Interviewer: The surface this nanobody covers, on a Sphingomonadales phosphotyrosine protein phosphatase, spans loops, helices and a strand, mixing acidic and hydrophobic patches.

The target: MKKVLFVCSQNRLRSPTAEQIFADHPGIEVSSAGTNADADNPLTPELVRWADMIFVMERTHREKLQRRFRGDLKSARIICLSIPDDYAFMDDGLVRLLRAKVGPHLPWKQPYQVVSGFSLATAPSPPHIRA

The starting binder: QVQLVESGGGSVQAGGSLRLSCAASGSISSISLYGWFRQAPGKEREGVAALIRSSGSGYYADSVKGRFTVSLDNAKNTVYLQMNSLKPEDTALYYCAAIESARGRPYGERRKTYWGQGTQVTVSA

Predicted starting complex, target first:
């Protein structure tokens, strides 16, 4: 289970959108946070240590993360998506950008389309199965 | 628990206006963000406007910027979406959503989102 953290300034629009759209991605756990002290969920050393991959929306977010949390990052990968603060929550344009820019970095981008309905011990339940 | 009840949908000719309302009740102190969403037939649900509860700041999708305005009446705990200069492309089922703060939740736990029932907006040419 890969632990993925999405980071923007305020944690109200961009990073919560990413959290929402990737929450159901197989093989990952997701969280989101903000670099600003007044963010909805501010970054903490504990959260940074939790993450295996960190997606930041802008270069300034990466710089703040590296400056303030250097000792907590350890081996985490930091990827800058270059997505400006121009979008509403779950804006269709933002969703398309996030899927395009984040998807290639996630661990399952090829194999799981082959295993649907055939997996053994870890077969996912289809979202529309009967209760 | 948070309950959301939308109202104000209907049919209007292109160029017209509608005002949607979303009355919030319950444990609303934990809500960090209100959102308006829409879903047209055959499309995925998309966010069209968002309001940050603490500041009252509104954010908009490009397709509605300049035409739609989101606001909050704190006394009534009611979020509004004023829709002006409506186009046939705005025809959709509109939903209000309330998103809880992630603060204090276990890492990796999905923040709760509460949804209204939806209200239909139909814009004829």

How do they fit together?

Designer: The structures and binding effects, however believable, are computed rather than measured. Numbering runs sequentially along each chain, without an antibody scheme. The binder's framework and CDR loops surround target Leu13 and Phe89, while CDR3 also reaches target Glu19, Asp40 and Trp50.

Interviewer: The first step is Ile52Ser, in CDR2, where isoleucine rests against target Arg12. Suppose I claim it binds better. Do you agree?

Designer: I disagree; it is predicted to bind worse. No reliable pose emerges, but serine may be too short to cover the arginine's hydrocarbon stem.

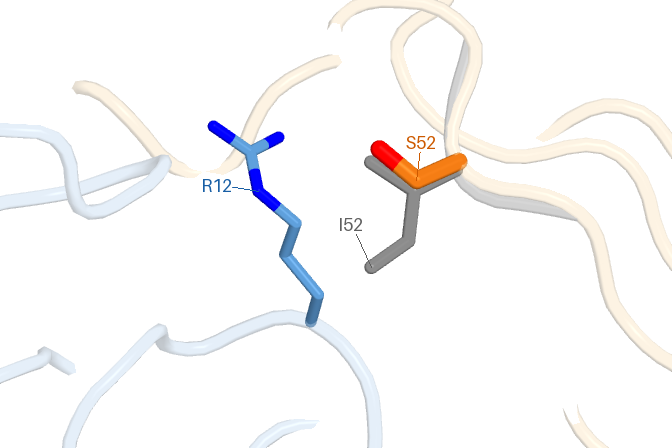
Ile52Ser overlaid on the earlier pose, with the old side chain gray, the new one orange and target Arg12 blue. Each close-up shows one of several predicted models, with close polar atoms joined by dashes; the text goes by what most predictions agree on, which may be fewer bonds.

Interviewer: CDR1's Leu33 touches target Leu13 and Phe89. What happens with Leu33Ile?

Designer: Binding probably deteriorates. The pose is uncertain, though branching nearer the backbone may fit poorly here.

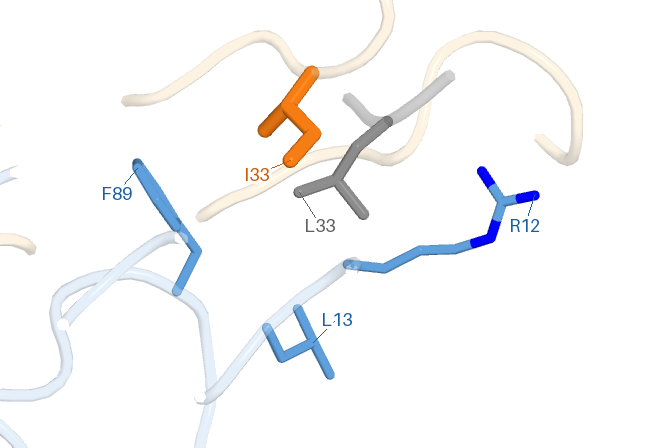
Leu33Ile beside target Arg12, Leu13 and Phe89.

Interviewer: CDR3's Ile99 also meets target Phe89. Does Ile99Leu give the target a stronger partner?

Designer: No, a weaker one is predicted, without a dependable placement. Both residues are hydrophobic and equally large, so shape presumably matters.

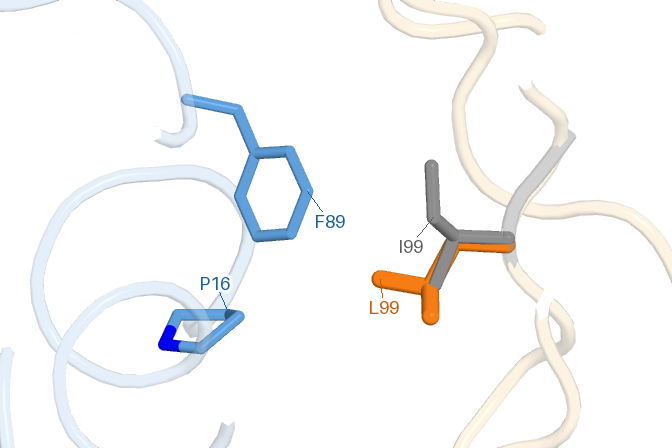
Ile99Leu overlaid on the earlier pose, near target Pro16 and Phe89.

Interviewer: CDR1's Ile28 makes no lasting target contact. Does Ile28Thr improve binding?

Designer: No, it is modelled as roughly neutral, probably because threonine doesn't engage the target either. Ile28 stays.

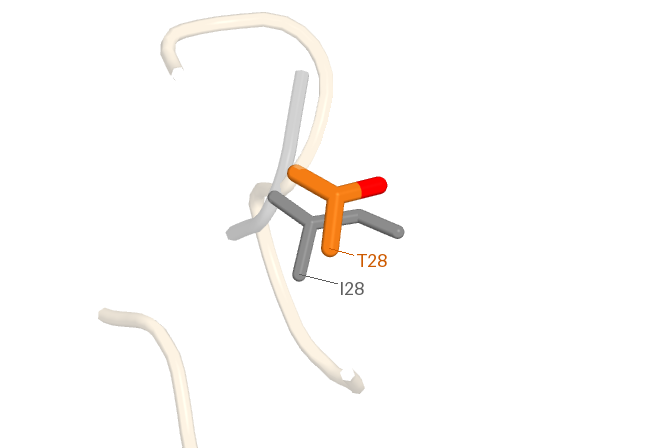
Ile28Thr, with no target residue close enough to draw.

Interviewer: Back at binder Ile99, against target Phe89, does Ile99Lys impair binding?

Designer: Yes, predicted binding suffers, and no convincing pose appears. Burying a charge in this hydrophobic patch is likely costly.

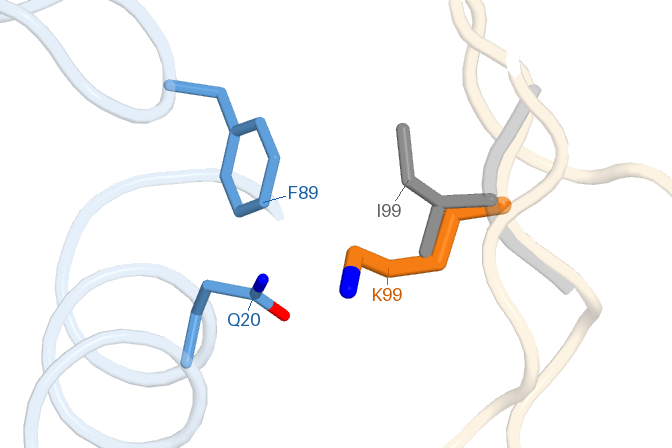
Ile99Lys overlaid on the earlier pose, near target Gln20 and Phe89.

Interviewer: CDR3's Ala102 touches target Asn41, and its backbone hydrogen-bonds to target Asp40. Would Ala102Gly hurt?

Designer: No, it is expected to help greatly, and this becomes the working design. Glycine keeps the Asp40 bond but loses Asn41. Binder Gly108 and Arg111 gain backbone hydrogen bonds to target Ser31 and Glu19 respectively, and binder Arg110 meets target Gln20. Removing the methyl group plausibly lets the loop settle closer.

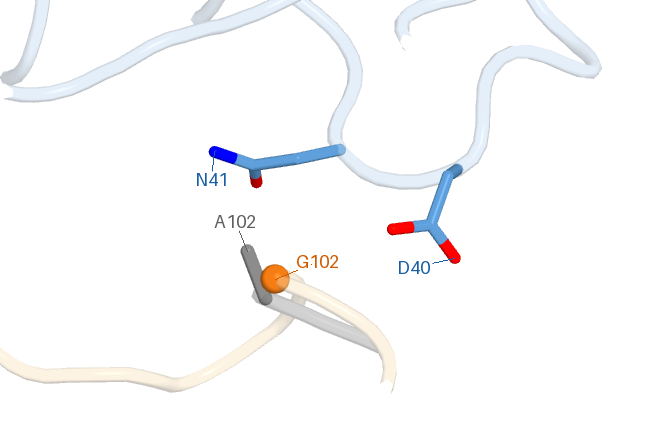
Ala102Gly beside target Asp40 and Asn41.

Interviewer: In CDR3, Ser101 hydrogen-bonds to target Asp40, and Tyr107 lies against target Glu46, Leu47 and Trp50. Would you agree that Ser101Tyr with Tyr107His makes a better binder?

Designer: No, predicted binding is far worse, with no trustworthy pose. Tyrosine could crowd Asp40, and histidine could cover the helix less well, but neither swap can be singled out.

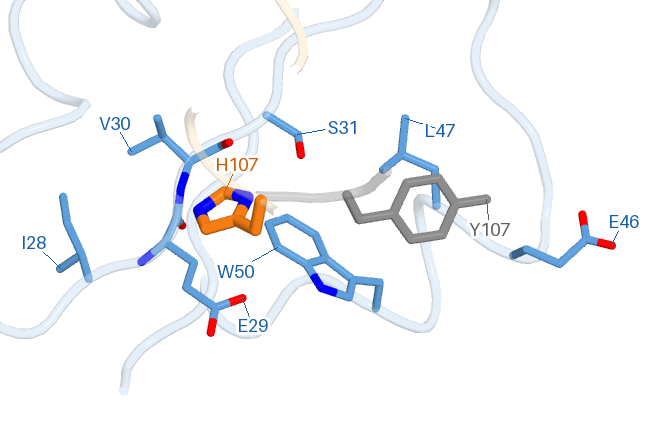
Tyr107His overlaid on the earlier pose, near target Glu46, Leu47 and Trp50.

Interviewer: Binder Leu33 now touches only target Phe89. What does Leu33Ile do with Gly102 present?

Designer: Computed binding deteriorates sharply. Ile33 trades Phe89 for target Arg12. Binder Ser32 gains hydrogen bonds to target Arg12 and Asp40, while binder Arg110 loses target Gln20. The new bonds apparently cannot repay the lost packing.

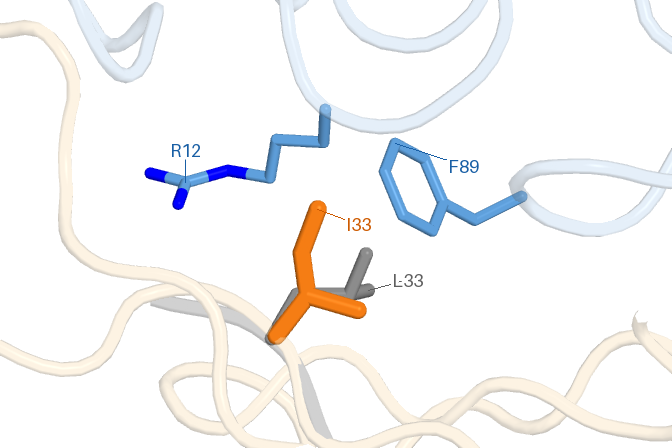
Leu33Ile near target Arg12 and Phe89, with the old binder overlaid on the new pose.

Interviewer: Binder Tyr107 covers target Glu46, Leu47 and Trp50. Does Tyr107Phe alone make a stronger partner?

Designer: No, an equivalent one is predicted, so tyrosine stays. Phenylalanine meets the same residues, suggesting the hydroxyl is dispensable.

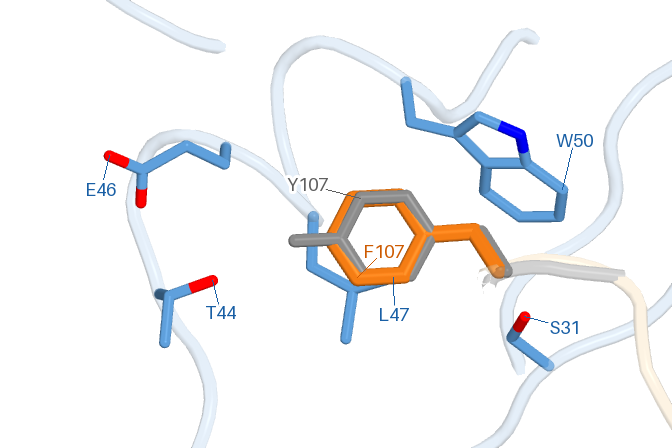
Tyr107Phe beside target Glu46, Leu47 and Trp50.

Interviewer: CDR3's Arg111 forms salt bridges with target Glu19 and Asp40, hydrogen-bonds to target Asn11 and Ser32, and touches target Pro16. Does Arg111Val improve binding?

Designer: No, it makes modelled binding much worse and leaves the pose unresolved. Short, uncharged valine presumably cannot sustain that polar network.

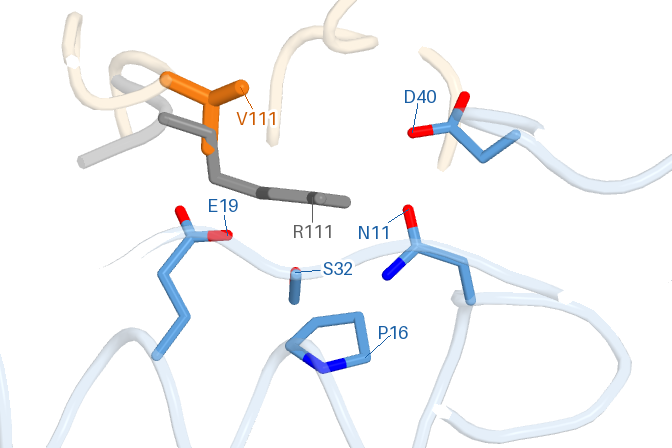
Arg111Val overlaid on the earlier pose, near target Asn11, Glu19 and Asp40.

Interviewer: Binder Leu33 contacts target Phe89, and binder Gly102 bonds through its backbone to target Asp40. Does Leu33Val with Gly102Ser impair binding?

Designer: Yes, according to the prediction. Val33 shifts to target Arg12 and Leu13, Ser102 adds a hydrogen bond to Asp40, and binder Ala50 and Tyr59 reach target Ala88 and Asp85 respectively. However, the CDR3 contacts that arrived with glycine vanish. That may explain the decline, although either swap could contribute.

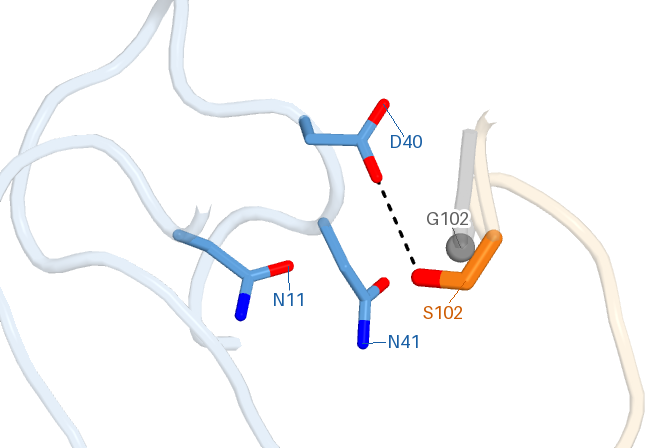
Gly102Ser near target Asn11, Asp40 and Asn41, with the old binder overlaid on the new pose.

Interviewer: CDR2's Ala50 only grazes target Leu13 and Phe89. Would Ala50Thr hurt how the binder sticks?

Designer: No, it is predicted to help, and it joins the working design. Threonine nestles against both residues and hydrogen-bonds to Phe89's backbone, though binder Arg111 loses its packing against target Glu19. Threonine's methyl and hydroxyl seem to suit a hydrophobic gap edged by polar backbone.

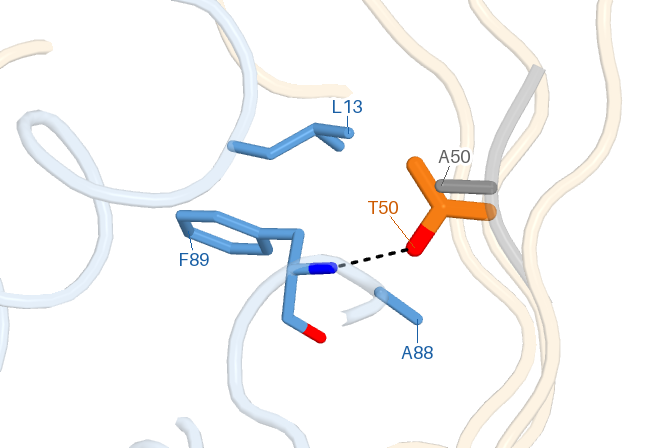
Ala50Thr beside target Leu13, Ala88 and Phe89.

Interviewer: Binder Gly102 still has its backbone bond to target Asp40. Say I claim Gly102Ser alone binds better. Agree or disagree?

Designer: Disagree; it is computed to bind far worse. That bond survives, but binder Gly108 and Arg111 lose their backbone bonds to target Ser31 and Glu19. Even a small side chain appears to unseat the loop.

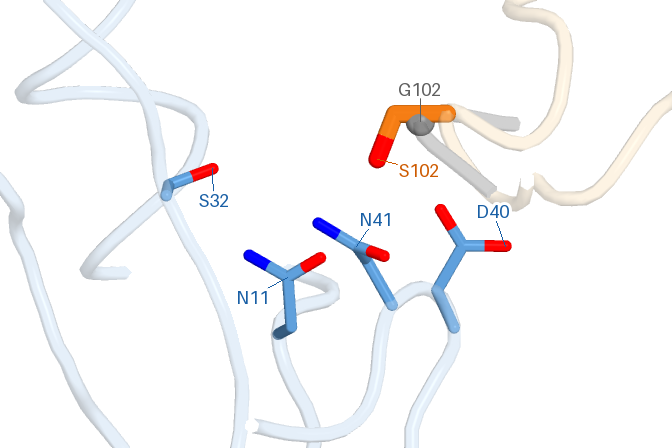
Gly102Ser beside target Asn11, Ser32, Asp40 and Asn41.

Interviewer: Binder Arg111 bridges target Glu19 and Asp40. What happens with Arg111Ala?

Designer: Predicted binding falls steeply, and no pose is dependable. Since alanine fares like valine, the likely cause is losing arginine's charge and reach.

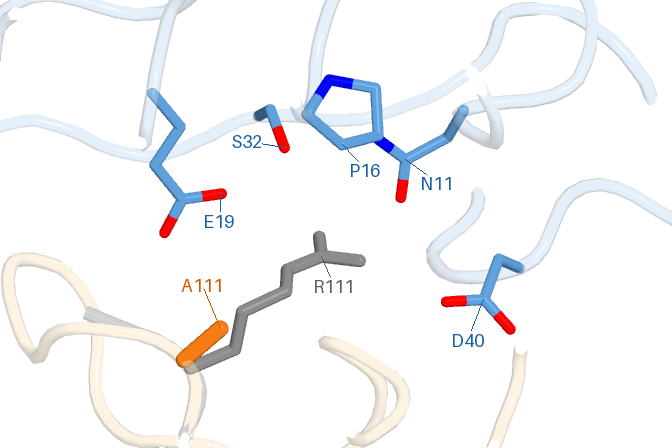
Arg111Ala beside target Asn11, Pro16, Glu19, Ser32 and Asp40.

Interviewer: Binder Leu33 now touches target Arg12 and Phe89, while binder Tyr107 still covers target Glu46, Leu47 and Trp50. Do Leu33Ile and Tyr107Phe together give a stronger partner?

Designer: Yes, a stronger one is predicted, and both enter the working design. Each keeps those contacts. Binder Ser32 gains a hydrogen bond to target Asp40, and binder Thr50 and Tyr59 meet target Ala88 and Tyr87 respectively. Perhaps Thr50 helps isoleucine fit where it previously hurt, but neither swap appears alone with Thr50, so the credit is unclear.

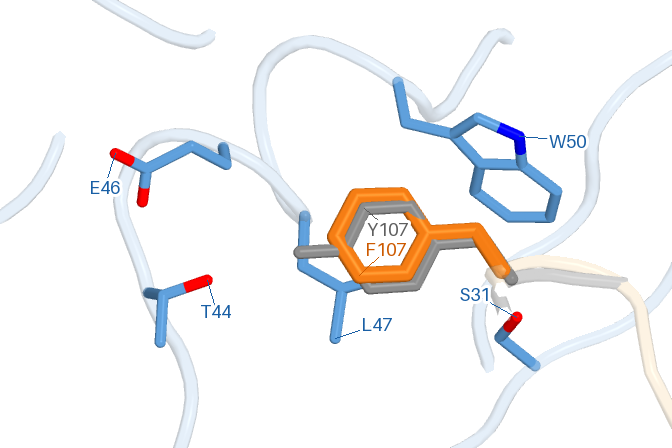
Tyr107Phe beside target Glu46, Leu47 and Trp50.

Interviewer: With binder Gly102 bonded through its backbone to target Asp40, does Gly102Asn improve binding?

Designer: No, expected binding is far worse. Asparagine keeps that bond, hydrogen-bonds to target Ser31 and the backbone of target Ser32, and touches target Asn41. Yet binder Gly108 and Arg111 again lose their backbone bonds, which suggests that the loop's seating outweighs added local contacts.

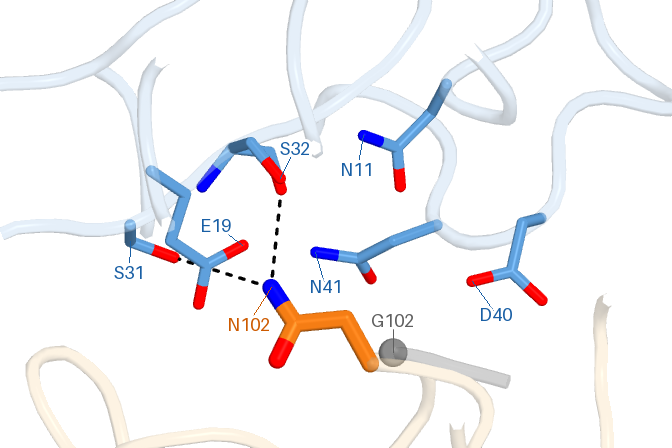
Gly102Asn beside target Ser31, Ser32, Asp40 and Asn41.

Interviewer: Which design is best overall?

Designer: The one carrying Leu33Ile, Ala50Thr, Ala102Gly and Tyr107Phe. It is predicted to bind far better than the start, with a confidently modelled interface.

Its sequence: QVQLVESGGGSVQAGGSLRLSCAASGSISSISIYGWFRQAPGKEREGVATLIRSSGSGYYADSVKGRFTVSLDNAKNTVYLQMNSLKPEDTALYYCAAIESGRGRPFGERRKTYWGQGTQVTVSA

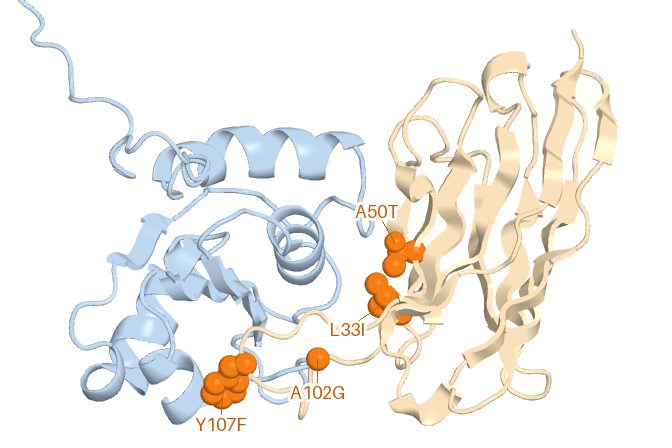
The final complex, with the target pale blue, the binder pale orange and the changed side chains as orange spheres.

Interviewer: What does this target want from a binder?

Designer: In CDR3, the predictions favor Arg111 between target Glu19 and Asp40, Gly102 to let the loop lie close, and phenylalanine or tyrosine at 107 against target Leu47 and Trp50. Around target Arg12, Leu13 and Phe89, they favor hydrophobic Ile52 and Ile99 on the binder, plus Thr50 for both packing and hydrogen bonding. Binder position 33 depends on context, with isoleucine favored only alongside Thr50 and Phe107.

They argue against replacing Arg111 with a small uncharged residue, serine at 52, leucine or lysine at 99, the Tyr101 and His107 pairing, and adding a side chain at 102, even one that makes new hydrogen bonds.